# Fitting a minibinder to a tail assembly chaperone

How do you cover aromatic and aliphatic side chains when they sit among acids, amides and bases? A binder has to shield the nonpolar surface without stranding the polar groups beside it. That is the problem posed by our largely helical site on the tail assembly chaperone from Emilbogenvirinae.

Here is the target: MGTSFESLVSRAQKRNKGKNRKPFVLEIQDDDPITIAYPDAVKSMEYEAATTVREQIRILAGADYPRLMDLFRGEDISVVQILLTEMWDQWNDDSHDVPGGKEV

And here is the starting minibinder, 75 residues long: GDEELLRSWERQLRRRMRKLNAGRDLPDTYLWFAGIRITIAEVLARSPPSNPRARRVRRLFEAVSDKVARLRAAA

The two are predicted to dock like this:
């Protein structure tokens, strides 16, 4: 009896329970939003090998990469830095449970 | 300024160091660090040398970087 791929997927899902892996949604005035999915295993390996921010964004954004580059044109580099920071903050928030605490 | 970014990273680097020391969620921390390390380095390079938060973030960044490197080398 060997290790099955499906068993690996199940074990990974248990390990990742409670993590906020929802797509990151970038709202754009008067245009369709850009939705960036948490990178799958292949994208994650490519992302880890990336040596530039531009390459990191290309890997994450996929088909939306040209739209992002057009949006960044004429903007300060901090816009890119803020975007990356917020995406990874969302994806690594262990307290992703819907707020179930008391409201004021 | 870069204070909002530095404040966020100070919090995240401390949190990630605790996870690294506990041996928890190592692959997630490796990917998070890979995802943001270039951006952190770029902002730190342009931060005034006298900025107290930037100095704290630099120390945390270096500590996390060193810990990640050691853990990965031992694996």
């Amino acid at each position: 009896m060997g290790t099955s791929f499906e068993s690996l997927v199940s074990r990974a899902q248990k390990r990742n329970k409670g993590k906020n892996r929802k797509p990151f949604v970038l709202e754009i005035q008067d245009d369709d939003p850009i939705t960036i999915a948490y990178p799958d295993a292949v994208k994650s390996m490519e992302y880890e090998a990336a040596t530039t921010v531009r390459e990191q964004i290309r890997i994450l954004a996929g088909a939306d990469y040209p739209r992002l580059m057009d949006l960044f044109r004429g903007e300060d580099i901090s816009v890119v830095q803020i975007l990356l920071t917020e995406m990874w903050d969302q994806w690594n928030d262990d307290s992703h449970d819907v707020p179930g605490g008391k409201e004021v | 300024g870069d204070e909002e970014l530095l404040r966020s990273w100070e919090r995240q680097l401390r949190r990630r160091m605790r996870k690294l020391n506990a041996g928890r969620d190592l692959p997630d921390t490796y990917l998070w660090f890979a995802g943001i390390r270039i951006t952190i380095a770029e902002v730190l390079a342009r931060s005034p040398p006298s900025n107290p938060r930037a100095r704290r973030v630099r120390r945390l960044f270096e500590a996390v970087s060193d810990k990640v490197a050691r853990l990965r080398a031992a694996a």

Every structure and every effect on binding is computed, not measured, and reflects how a structure prediction model judges the interface. Each variant is made from the best design so far, the baseline, and compared with it. Mutations are always in the binder.

## Along the second helix

We begin with D28->E and A34->G, and computed binding goes down. The longer acid keeps the salt bridges to target K19 and R21 and adds one to target R15. Glycine keeps the backbone hydrogen bond to target Q56 but gives up alanine's packing against target E48. The missing methyl, or a more flexible helix, may be responsible, though we cannot separate the mutations.

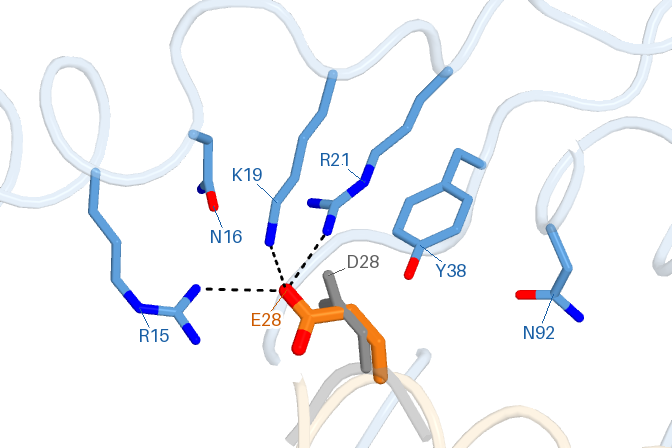
D28->E near target R15, K19 and R21, with the old side chain gray, the new one orange and target residues blue. The close-ups each come from a single predicted structure, whose polar contacts are dashed; the text goes by what most predictions agree on, which may be fewer bonds.

With D28->Q and R72->K, the modelled interaction gets weaker. Neutral glutamine only grazes target K19 and R21, while on the third helix the shorter lysine loses arginine's salt bridge to target E48. Either mutation could carry the cost.

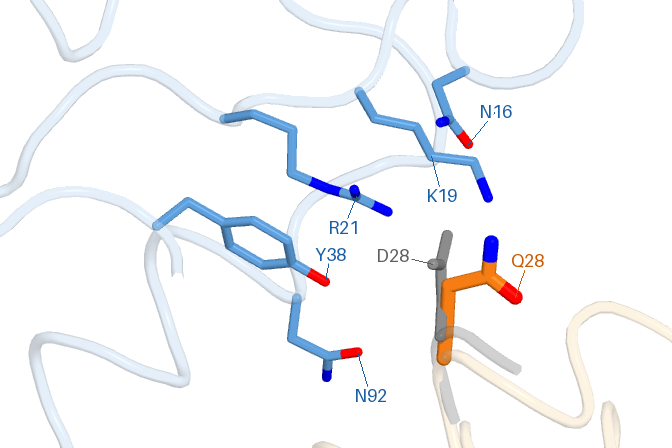
D28->Q beside target N16, K19 and R21.

V43->L is predicted to be severely damaging. Valine hardly reaches target Q81, and leucine makes no lasting contact, so direct interactions explain little. Elsewhere, binder W32 and I36 lose their packing on target N92 and L84 respectively, suggesting that the larger side chain shifts how the helix sits.

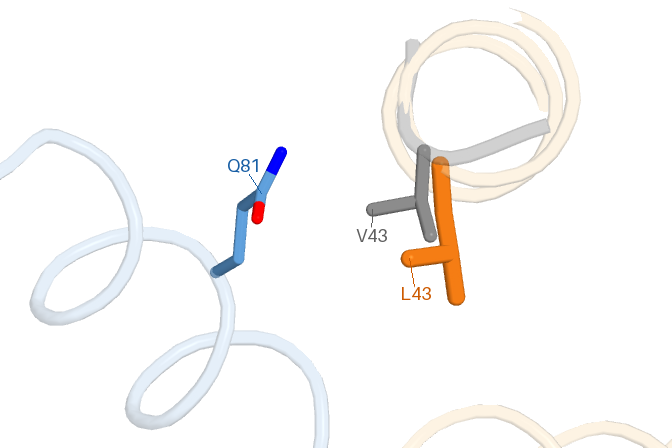
V43->L with target Q81.

For E42->P, computed binding drops sharply. The hydrogen bond to target Q81 disappears, as does the one from binder G35's backbone to target Y47. Proline lacks the amide hydrogen a helix relies on, so a distorted helix is a plausible cause.

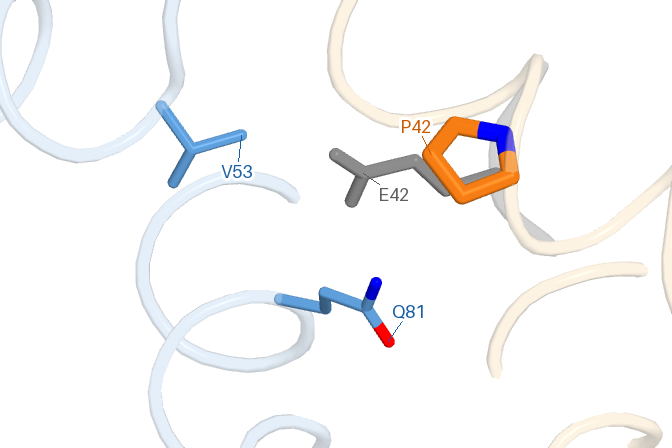
E42->P near target V53 and Q81.

## Around target T85 and W88

W9->F, on the first helix, is predicted to be advantageous. Phenylalanine still rests on target T85, although it cannot supply tryptophan's hydrogen bond. Binder R11 and Q12 now engage target D89 in place of binder S8, and binder L31 reaches target Y47. Perhaps the smaller ring lets these residues settle better. F9 joins the baseline.

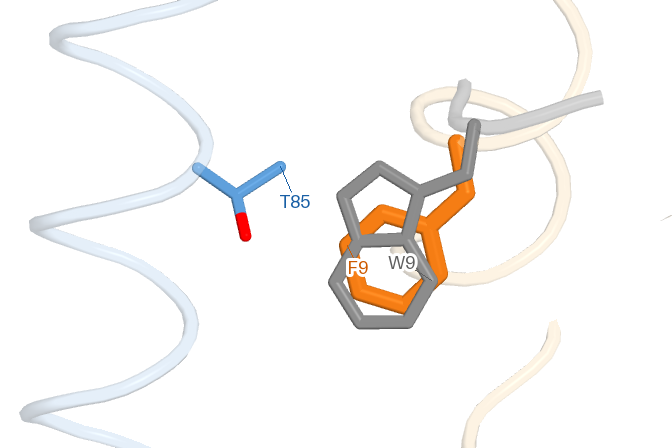
W9->F beside target T85.

Now take G35->H with I36->S: the modelled interaction gets much weaker. Where glycine offered a backbone hydrogen bond to target Y47, histidine both packs and hydrogen-bonds with target Y47, L84 and W88. Serine, however, loses isoleucine's hold on target T85, and binder F9 comes away from it too. Additional contacts need not mean a better fit.

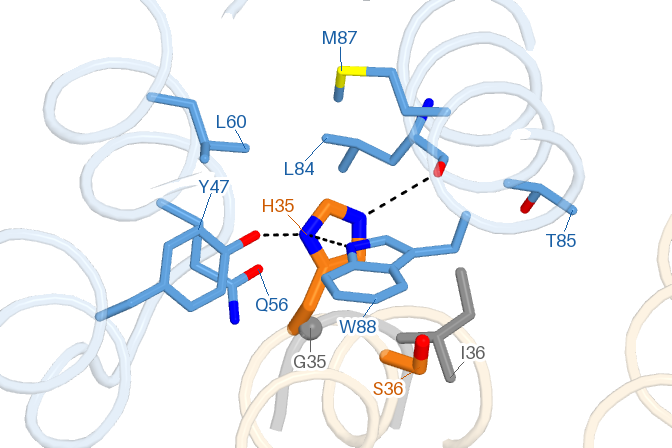
G35->H and I36->S among target Y47, L84, T85 and W88.

S8->G sends computed binding down. Serine only brushes target T85 and D89, and glycine has no stable contact. Its neighbour F9 loses its packing on target T85, which would fit with glycine loosening the first helix.

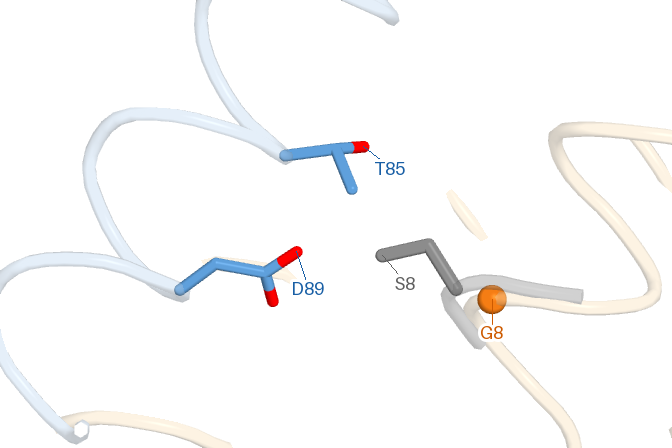
S8->G near target T85 and D89.

## The patch formed by target S44, Y47 and W88

With L31->M and E42->D, the modelled interaction gets stronger. Flexible methionine stays against target S44, Y47 and W88 but gives up leucine's contacts with target Y38 and E48. The shorter aspartate loses the hydrogen bond to target Q81. These losses do not explain the gain, and neither mutation can take sole credit. Both enter the baseline.

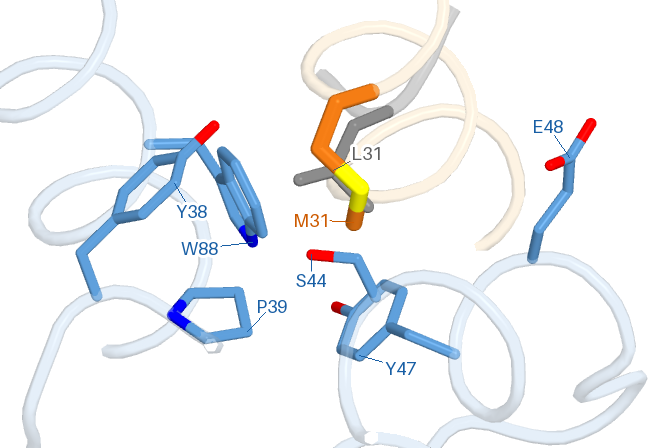
L31->M among target Y38, S44, Y47 and W88.

Next, F9->W and M31->L restore two starting residues, and computed binding goes down. Tryptophan regains its hydrogen bond to target T85, and leucine packs against target E48 instead of Y47. Because phenylalanine was favored when tested alone, position 9 is the likelier cause.

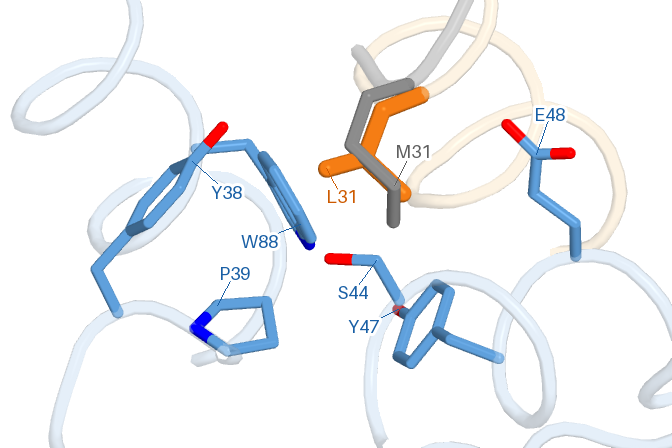
M31->L near target S44, Y47, E48 and W88.

## The target surface from Q81 to D97

I36->T is predicted to be highly damaging. Isoleucine lies against target T85 and W88, but the threonine variant cannot be placed reliably on the target, so we have no new contacts to read. As with serine earlier, a smaller, polar side chain probably suits this hydrophobic contact poorly.

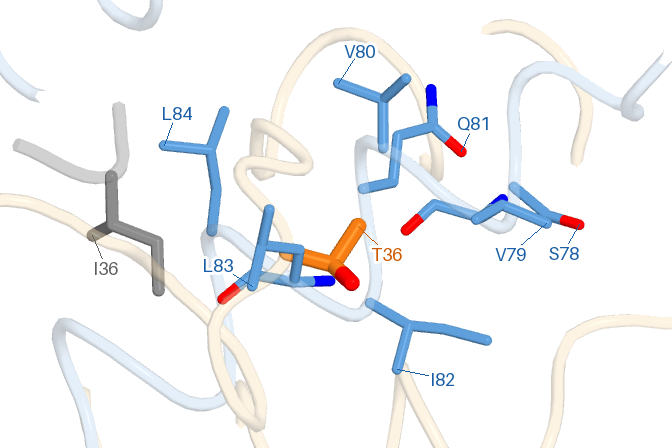
I36->T, with the variant laid onto the baseline's pose and target S78 through L84 drawn.

Q12->S with K19->S is predicted to be tolerated, with essentially no change. Binder S12 hydrogen-bonds to target D89, where glutamine packed. Binder K19's salt bridges to target D94 and D97 vanish, while binder R15 switches from target D93 to D94, possibly compensating. We keep the existing baseline.

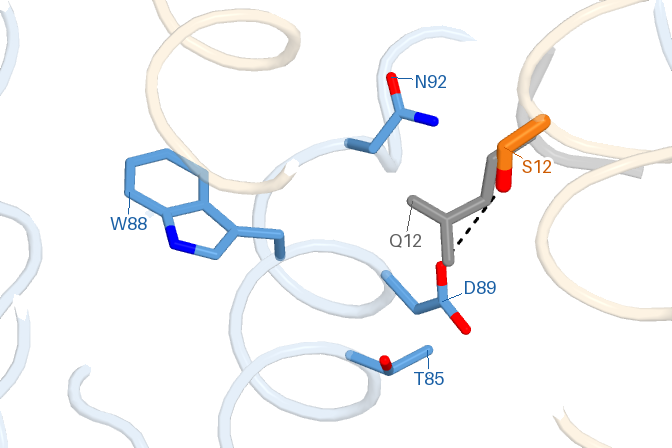
Q12->S beside target T85, D89 and N92.

When we pair L5->Q with R15->E, computed binding falls steeply. Glutamine hydrogen-bonds to target Q81 and T85 but loses leucine's nonpolar contact with target I82. At binder position 15, salt bridges to target D93 and D97 give way to an acid close to target D94. Both charge repulsion and poorer hydrophobic packing could contribute.

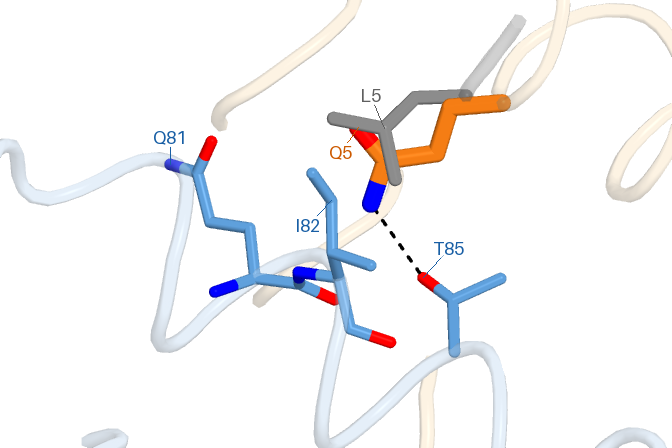
L5->Q against target Q81, I82 and T85.

## Binder position 31 and the target's aromatic rings

M31->G with D42->Q makes the modelled interaction far weaker. Glutamine gains packing on target V53 and a hydrogen bond to target Q81. Glycine, though, has no side chain to replace methionine against target S44, Y47 and W88. Uncovering that patch seems the more likely cause.

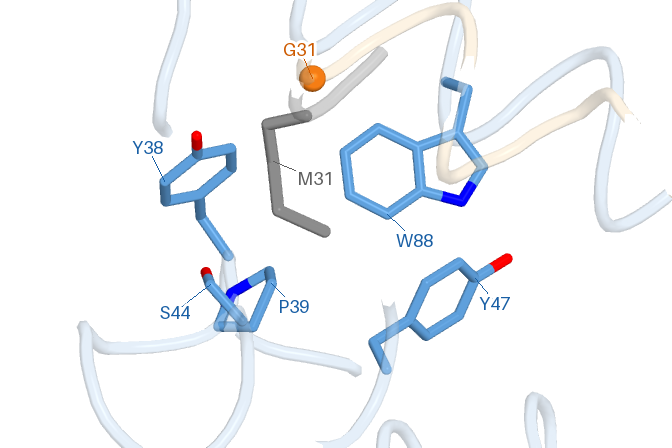
M31->G facing target S44, Y47 and W88.

Combine R16->I with M31->L, and computed binding goes up. Isoleucine gives up arginine's contacts with target N92. Leucine keeps methionine's partners and adds target Y38 and E48, while binder D25 no longer sits near the like-charged target D94. Broader packing and less repulsion may help, but M31->L also appeared in a less favored pair, so we cannot credit leucine alone. Both mutations go into the baseline.

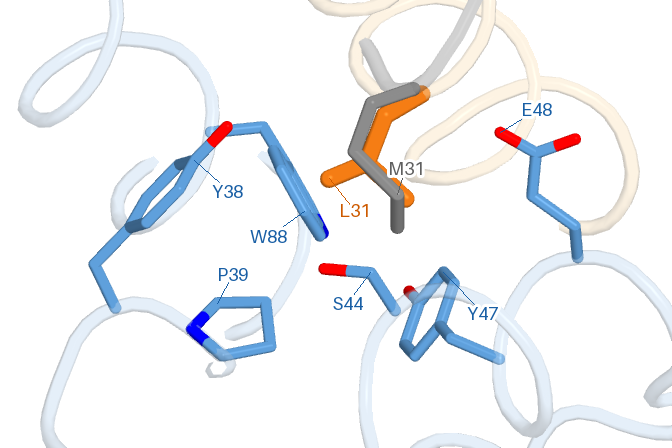
M31->L among target Y38, S44, Y47, E48 and W88.

## The target loops at K19 and T51

D28->G leaves computed binding about level, and the baseline stays as it is. The salt bridges to target K19 and R21 disappear without replacement, so they appear to contribute little here. That shifts suspicion in our opening variants toward A34->G and R72->K, which both lost contact with target E48, although the baseline was different then.

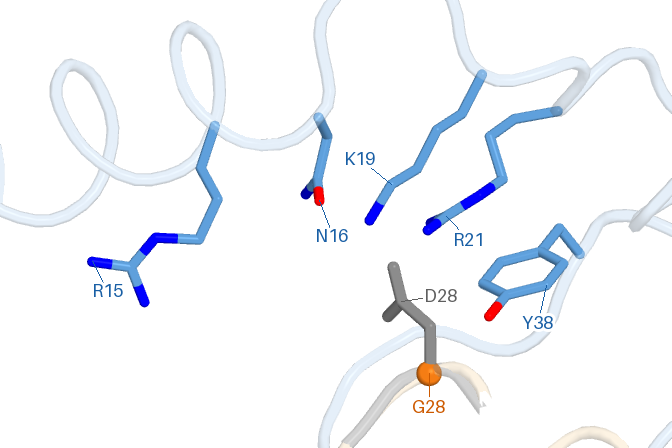
D28->G near target K19 and R21.

I36->M with I38->P is predicted to be very damaging. Methionine keeps the contact with target W88 and adds target T85. Proline loses isoleucine's packing across target T51, T52 and V53, and may also bend the helix. It is the stronger suspect, though it is not tested alone.

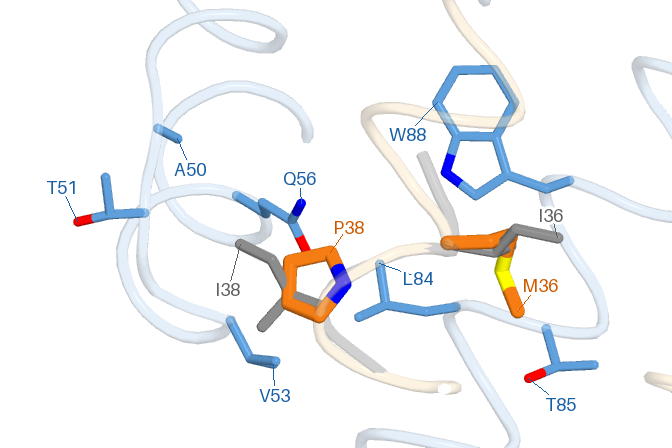
I38->P and I36->M near target T51, V53, T85 and W88.

## The whole interface

The best design overall comes from the R16->I and M31->L variant. It differs from the start by W9->F, R16->I and E42->D. Its computed binding is far stronger than the starting design's, and its interface is predicted with confidence.

Its sequence is: GDEELLRSFERQLRRIMRKLNAGRDLPDTYLWFAGIRITIADVLARSPPSNPRARRVRRLFEAVSDKVARLRAAA

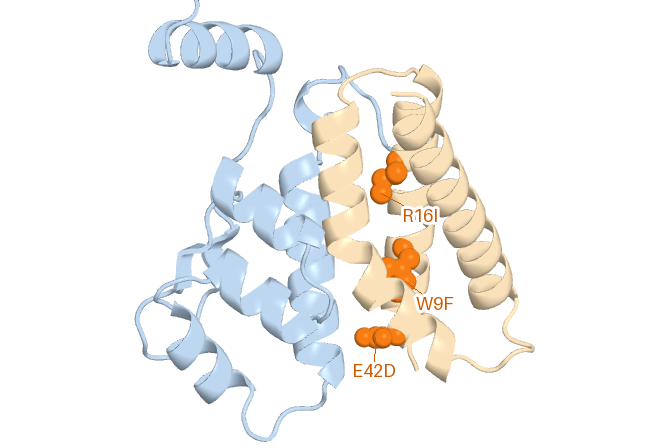
The final complex, with the target pale blue, the binder pale orange and side chains that differ from the start as orange spheres.

So what does this target want? The predictions favor a nonpolar face on the binder's second helix. That means leucine or methionine at 31 against target S44, Y47 and W88, isoleucine at 36 against target W88, and isoleucine at 38 across target T51 to V53. Between them, the small binder residues A34 and G35 offer backbone hydrogen bonds.

On the first helix, the favored design sets L5 and F9 against target T85, with phenylalanine preferred to tryptophan. Positive side chains meet the target's acids: binder R11 and R15 around target D89 and D94, and binder R72, from the third helix, at target E48. The polar contacts of binder positions 16, 19, 28 and 42 appear more dispensable.

The predictions disfavor variants with proline in the second helix, glycine at 8 or 31, a small polar residue at 36 or leucine at 43. They also disfavor a polar residue at 5 combined with an acid at 15. Overall, they favor intact helices and well-fitted nonpolar packing over extra hydrogen bonds.